The target was a DUF4154 domain-containing protein from Bacteroidota. Its site combined backbone at the start of the chain, a hydrophobic patch bordered by glutamates, and a strand with an adjoining loop.

Target sequence: MFIYNFSRLVEWPVAYKSGPFIIGVLGGSSVADELEVYAMGKKVGTQEIQIKRFKTLQEIAVCHILFVPFARTKQMTEIQTTMQGKNTLLITEKNGALNEGSAINFVILADKIKFELQTENITKYGLKYSSKLQEMANAGS

Starting binder, a 65-residue minibinder: GEDFSNLRPLSMRQFENLREATDVLGHDAEEDPSPKNVAAFEKVRRKFKAYRKKGIGKPYFAQLV

This is the structural model for those sequences.
């Protein structure tokens, strides 16, 4: 729901518009398993959705979205360095990660999933976004 | 399953905590596969899988993905 909606509300440069739409997951989180089930048969525009698991920072290849699970967020400084010059939407689940280069950060407030948004961390990675993304962030509060 | 009949529902926060702990202990065991780390990961992984088999956590993943 959230992650799929983000993929539709952000626009990647032309070099990213051919081939699959790649959602990367760093580490071994079950979020990757759920993404694979959800993404079956789905597309972003004409691009089929593909989930890629990266075990290490060295393995991170081209991806449209990188999800950094809580267990890997203590490496945010190194992740920021690795992602410099790439056109990747960085999504995290750690308090304060918007100040560490994350564009979208999941939080649980009042027993509901919400997200925080830092649009400067979208545009500085060469991405564009719909105003509906901010509306989505506000409605979740 | 009868083995899972006693599992109680978790709050969204409790489920997230269990998922995060599973991820952390899994990462620890990958970095240092000592018997202690492997056993700790296997214990939490079994618990997490039991909750998932019962369908606990569906609302969390349905929102997230």
């Amino acid at each position: 729901m959230f992650i799929y909606n983000f993929s539709r509300l952000v626009e990647w440069p032309v070099a990213y518009k051919s081939g699959p739409f790649i959602i990367g997951v760093l580490g071994g989180s079950s979020v990757a398993d759920e993404l694979e089930v959800y993404a079956m048969g789905k597309k972003v525009g004409t691009q089929e959705i593909q989930i890629k698991r990266f075990k290490t920072l060295q393995e991170i290849a081209v991806c449209h979205i990188l999800f950094v699970p809580f267990a890997r967020t203590k490496q945010m400084t190194e992740i920021q360095t690795t992602m410099q010059g790439k056109n990747t939407l960085l999504i995290t689940e750690k308090n304060g990660a918007l100040n560490e280069g994350s564009a979208i950060n999941f939080v649980i407030l009042a027993d509901k999933i919400k997200f925080e948004l830092q649009t400067e961390n979208i545009t500085k990675y060469g991405l564009k976004y719909s105003s509906k993304l901010q509306e989505m962030a506000n409605a979740g509060s | 399953g009868e083995d899972f009949s006693n599992l109680r529902p978790l709050s969204m926060r409790q489920f997230e905590n269990l998922r995060e702990a599973t991820d952390v202990l899994g990462h620890d065991a990958e970095e240092d596969p000592s018997p202690k780390n492997v056993a700790a990961f296997e214990k939490v992984r079994r618990k997490f899988k039991a909750y998932r088999k019962k369908g606990i956590g569906k609302p969390y993943f349905a929102q997230l993905v």

All structures and effects described here came from computational prediction, not from measurement.

The first variant was Met12→Pro in binder helix 1, where methionine lay against the target's Ile108, Asp111 and Ile113 and made a backbone hydrogen bond to Asp111. Predicted binding was reduced. Proline kept only the packing on Asp111, and hydrogen bonds from binder Arg13 to that aspartate and from binder Arg19 to target Ser29 also disappeared. Proline has no backbone NH to donate, which probably mattered alongside its shorter reach.

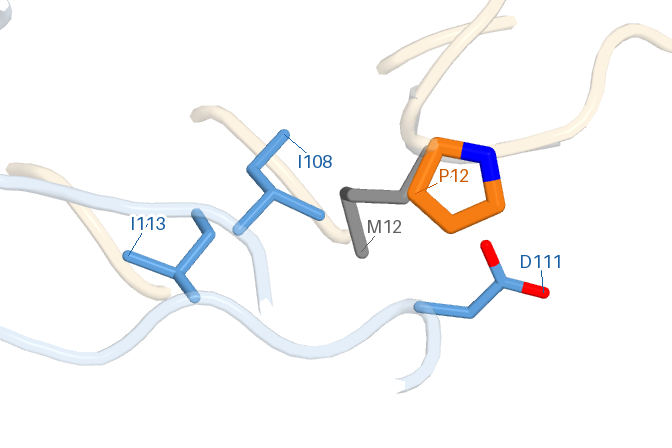
Met12→Pro, with the old side chain gray, the new one orange, and target Ile108, Asp111 and Ile113 blue. In every panel, a dashed line is a polar contact in that particular model; some don't hold up in repeat predictions, and the text doesn't count them.

Phe48→Thr and Gln63→Asn came together. Phe48, in helix 2, rested on target Ser30, while Gln63, in helix 3, packed against target Phe2 and paired with its backbone. Predicted affinity fell sharply. Thr48 hardly reached Ser30, Asn63 lost the backbone bond, and binder Val65 lost its own to target Tyr4. Loosened backbone pairing was a plausible cause, though neither edit was tested alone.

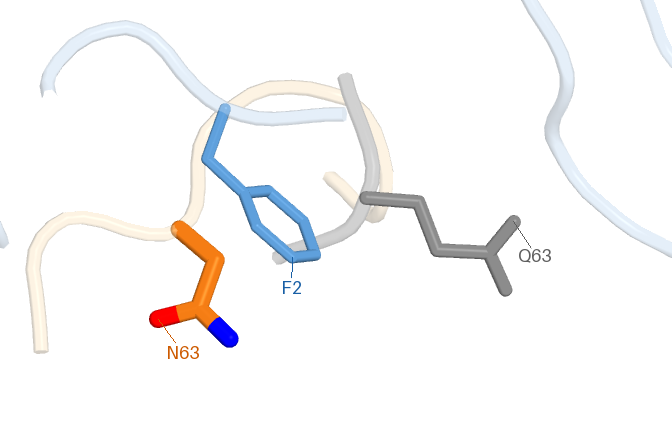
Gln63→Asn beside target Phe2, with the old binder laid onto the new pose.

The next variant combined Asp23→Phe and His27→Tyr in helix 1. Asp23 hydrogen-bonded to target Ser29 and sat near the like-charged Glu93, and His27 leaned on target Arg72. The pair was predicted to destabilize the complex greatly. No reliable binding geometry emerged, so there were no new contacts to interpret.

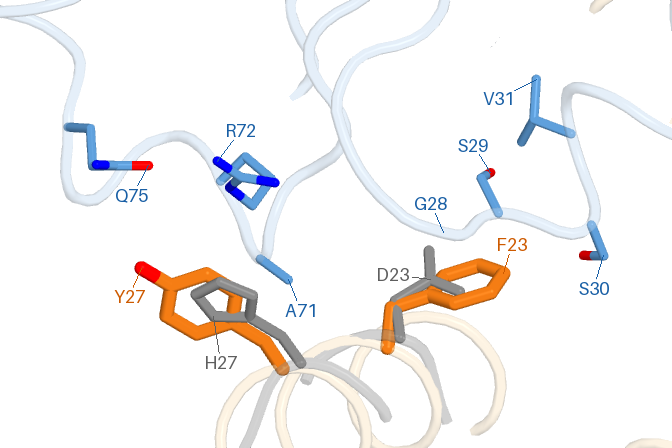
Asp23→Phe and His27→Tyr near target Ser29, Ser30, Ala71 and Arg72.

Ser11→Tyr changed a loop residue that only grazed target Asp111. Predicted binding was strongly reduced, and the binder could not be placed with confidence. So slight a contact did not explain this, although a small polar residue may have helped to start helix 1.

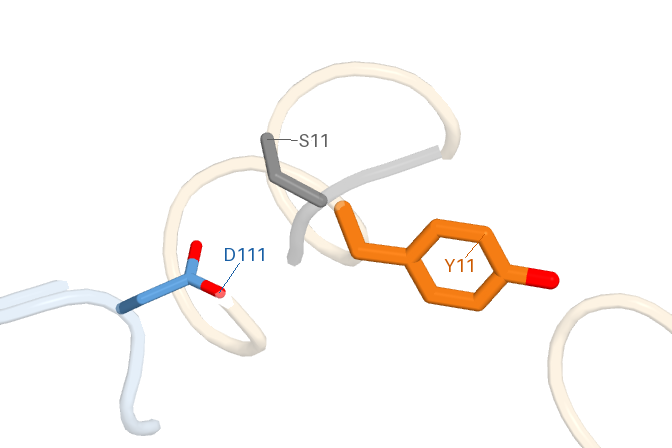
Ser11→Tyr beside target Asp111, with the variant laid onto the parent's pose.

Asp23→Asn was paired with Leu64→Met. Asp23 was the partner of target Ser29, while Leu64, in helix 3, touched target Val31 and Phe106 and paired with the backbone of Ile3. There was a large fall in predicted affinity. Asn23 bonded to the backbone of target Ala71 instead, Met64 traded Val31 for target Phe67, and binder Arg19 lost both Ser29 and Val31. Either edit could have weakened the hold on that stretch of the target.

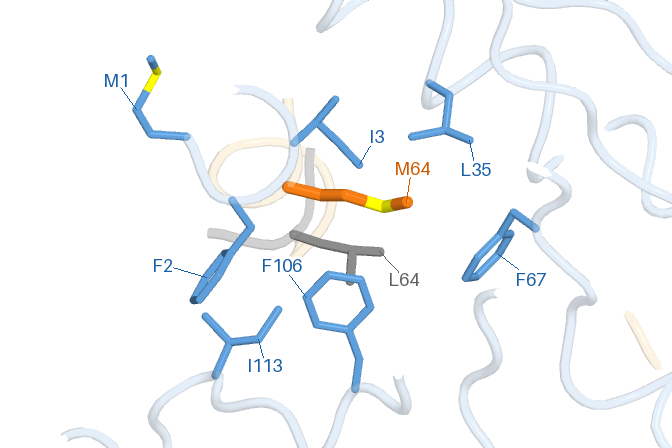
Leu64→Met among target Ile3, Leu35, Phe67 and Phe106.

Arg52→Asn replaced a helix 2 residue that formed a salt bridge with target Glu34. This was predicted to destabilize the complex. Asn52 still hydrogen-bonded to Glu34, and contacts shifted around helix 3, with packing gained on target Tyr38 and lost between binder Leu64 and target Val31. A neutral hydrogen bond was probably a poor substitute for the charge pair.

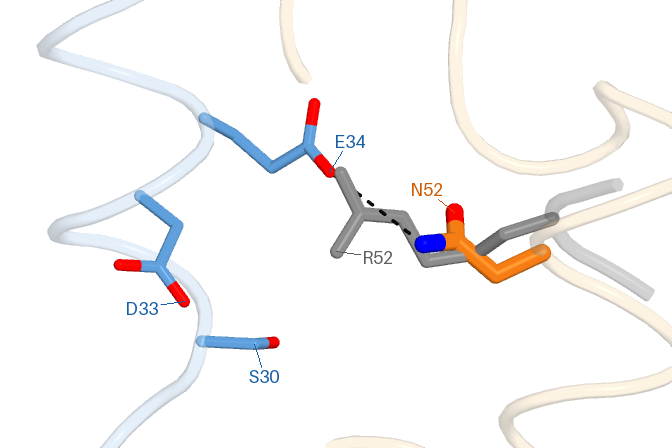
Arg52→Asn with target Ser30, Asp33 and Glu34.

Ser11→Arg and Arg52→Phe then altered both the loop beside target Asp111 and the salt bridge to target Glu34. Predicted affinity dropped steeply, leaving no trustworthy pose. That agreed with the single edits at both positions, but the two contributions could not be separated.

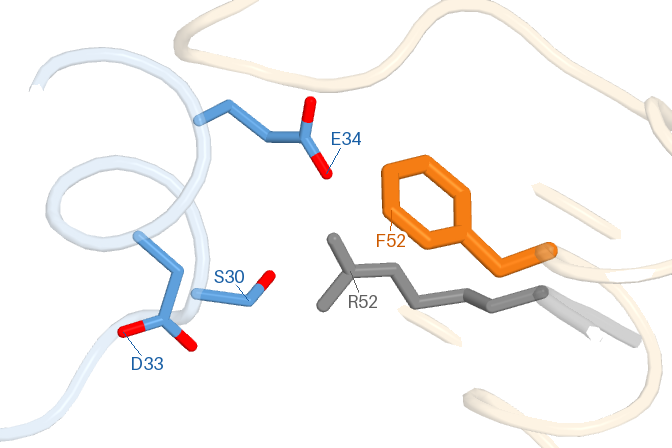
Arg52→Phe near target Ser30, Asp33 and Glu34, with the variant laid onto the parent's pose.

In Arg13→Trp, the original helix 1 arginine lay along target Ile108, hydrogen-bonded to that residue's backbone, and used its own backbone to bond to target Asp111. Predicted binding was greatly reduced. The binder's placement became uncertain, perhaps because a rigid indole could not mimic a flexible chain with a hydrogen-bonding tip.

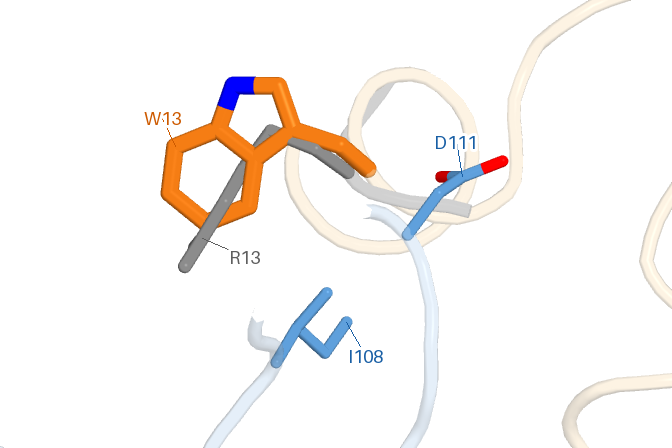
Arg13→Trp with target Ile108 and Asp111.

Phe61→Trp enlarged a helix 3 ring that sat on target Val31 and Glu34. Predicted affinity fell. Tryptophan kept those contacts and added target Leu35, Phe67 and Phe106, but binder Arg13 lost its hydrogen bonds to target Ile108 and Asp111. Fitting the larger ring may have shifted the binder, gaining local packing at the expense of helix 1.

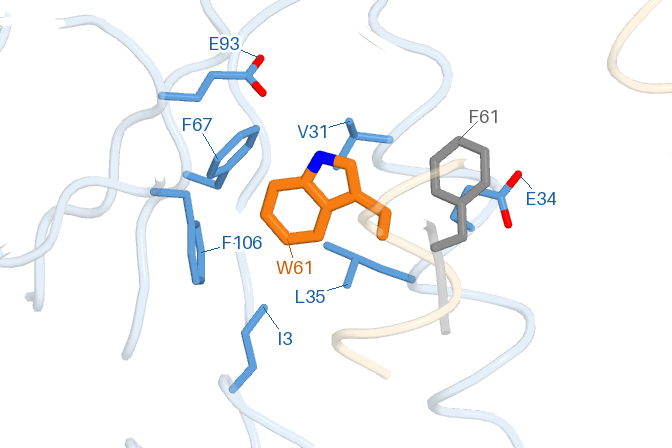
Phe61→Trp among target Val31, Glu34, Leu35, Phe67 and Phe106.

Asp23→Ile with Phe61→Leu put aliphatic side chains in place of the hydrogen bond to target Ser29 and the ring on target Val31 and Glu34. The complex was predicted to be much less stable, and its arrangement was unresolved. Losing either the polar contact or the aromatic surface could have contributed.

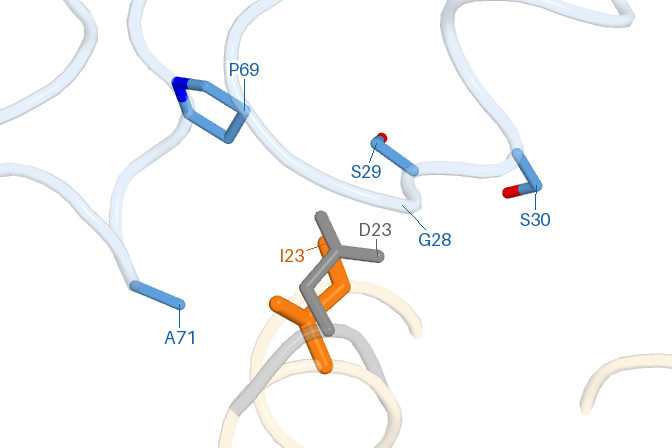
Asp23→Ile near target Gly28, Ser29, Ser30, Pro69 and Ala71.

Glu16→Arg, still on the starting sequence, reversed the charge of a helix 1 residue that touched target Ile108 and lay close to target Glu93. Predicted binding was improved, and this variant became the parent sequence. Arg16 retained the Ile108 contact and hydrogen-bonded to the backbones of target Glu93 and Phe106. Relief of repulsion between the two glutamates was a likely reason, possibly helped by the new bonds.

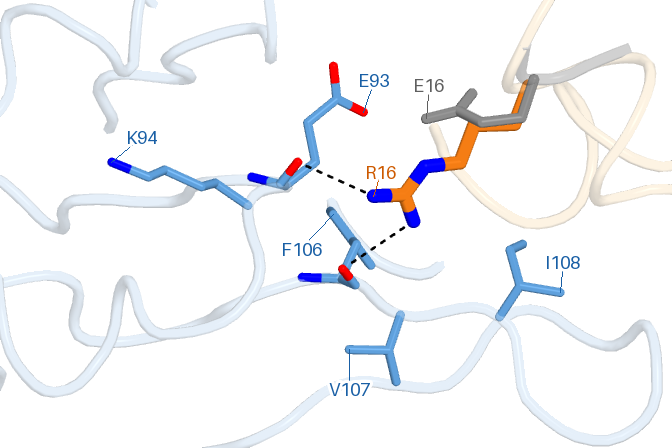
Glu16→Arg with target Glu93, Phe106 and Ile108.

Arg19→Lys and Ala62→Leu followed. Arg19, in helix 1, had a salt bridge to target Glu93, a hydrogen bond to Ser29 and packing on Val31, while Ala62, in helix 3, paired with the backbone of target Met1. Predicted binding was essentially unchanged, and neither edit was kept. Lys19 held only the salt bridge and Leu62 preserved the backbone bond, which suggested that charge was the main requirement at position 19.

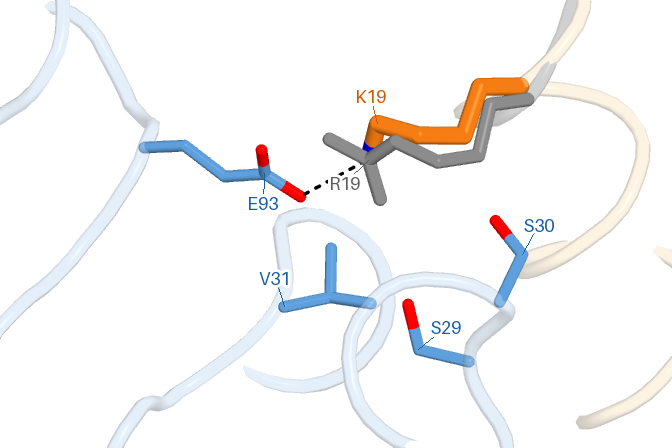
Arg19→Lys with target Ser29, Ser30, Val31 and Glu93.

Leu64→Phe placed a ring where leucine met target Val31 and Phe106. The edit lowered predicted affinity. Phe64 also reached target Leu35 and Phe67, but binder Val65 came away from target Glu34 and binder Arg19 lost its bond to target Ser29. Taken with the methionine variant, this hinted that leucine's shape suited the patch better than a longer side chain.

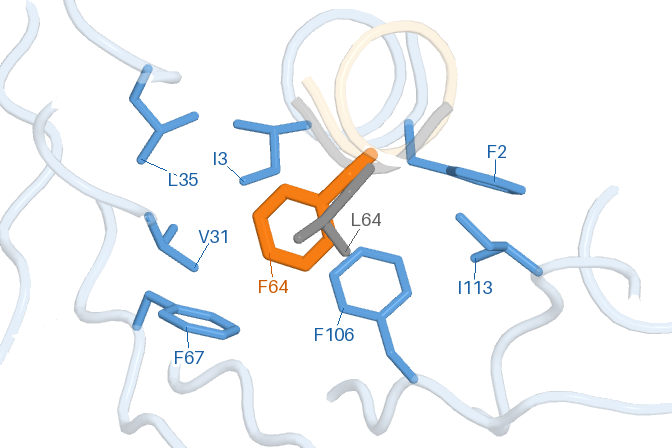
Leu64→Phe among target Ile3, Val31, Leu35, Phe67 and Phe106.

Asp23→Glu and Ala62→Ser changed the residues bonded to target Ser29 and Met1, respectively. Predicted affinity rose, and both edits joined Arg16 in the parent sequence. Glu23 kept Ser29 and added a hydrogen bond to the backbone of target Ser30, despite remaining near Glu93. Ser62 paired as alanine had, binder Val65 gained a backbone bond to target Ile3, and binder Arg19 let go of Ser29. The longer acid's reach was a reasonable explanation, but the serine's share was unknown.

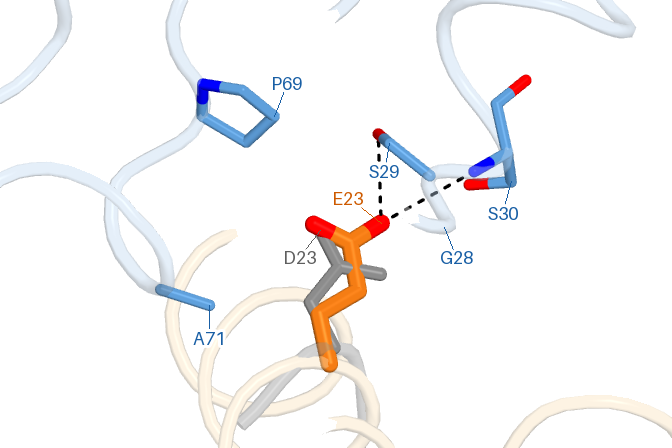
Asp23→Glu near target Gly28, Ser29, Ser30, Pro69 and Ala71.

Glu20→Gln neutralized a helix 1 residue that rested on target Phe70, close to target Glu93. It was predicted to stabilize the complex and was carried forward. Gln20 stayed on Phe70 and now touched and hydrogen-bonded to Glu93, so a similarly sized amide apparently turned repulsion into attraction. Binder Arg16 lost its bonds to the target backbone, suggesting that its charge mattered more than those bonds.

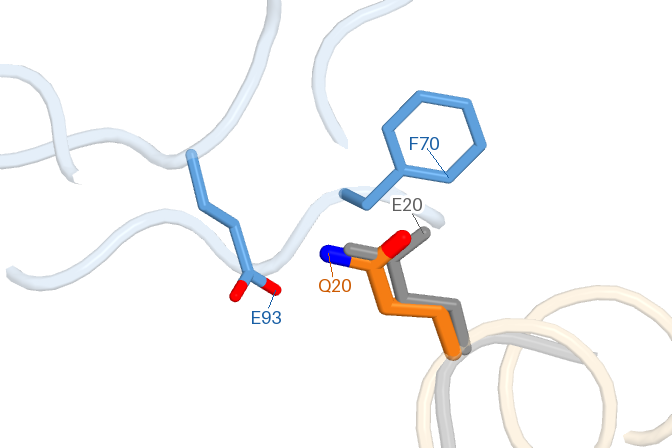
Glu20→Gln with target Phe70 and Glu93.

Met12→Phe was made on that parent sequence, in which methionine touched target Asp111 and Ile113 and bonded to Asp111 through its backbone. Predicted affinity stayed about level, so methionine was retained. Phenylalanine made the same contacts, which fitted the idea that this position needed a backbone NH and tolerated different large hydrophobic side chains.

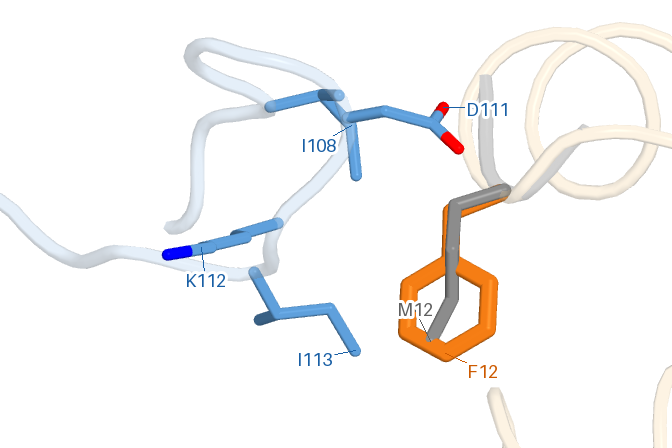
Met12→Phe with target Ile108, Asp111, Lys112 and Ile113.

The best design overall carried Glu16→Arg, Glu20→Gln, Asp23→Glu and Ala62→Ser. Its predicted binding was greatly improved over the start, and its interface was modelled with confidence.

Final sequence: GEDFSNLRPLSMRQFRNLRQATEVLGHDAEEDPSPKNVAAFEKVRRKFKAYRKKGIGKPYFSQLV

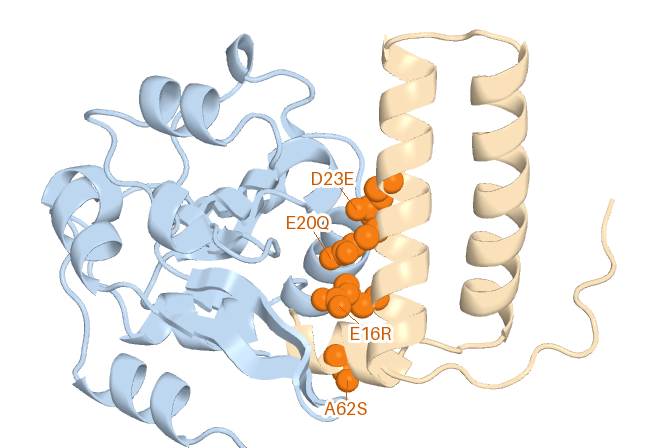
The whole final complex, with the target pale blue, the binder pale orange and the side chains that differ from the start as orange spheres.

For this target, the predictions favored a helix 1 that complemented target Glu93, with positive side chains at binder positions 16 and 19 and a neutral amide at 20. Position 23 did best as a glutamate reaching target Ser29 and Ser30. Every variant that removed its acid fared much worse, although each carried a second edit. Near target Ile108 and Asp111, the preference was for binder Ser11, Arg13 and methionine or phenylalanine at 12, avoiding proline there and bulky rings on either side.

Elsewhere, the predictions favored binder Arg52 opposite target Glu34, Phe48 against target Ser30, and intact backbone pairing between binder residues 62 to 65 and the start of the target chain. Binder Phe61 and Leu64 were best left at their original size, because larger rings touched more of the hydrophobic patch but cost contacts elsewhere and lowered predicted affinity.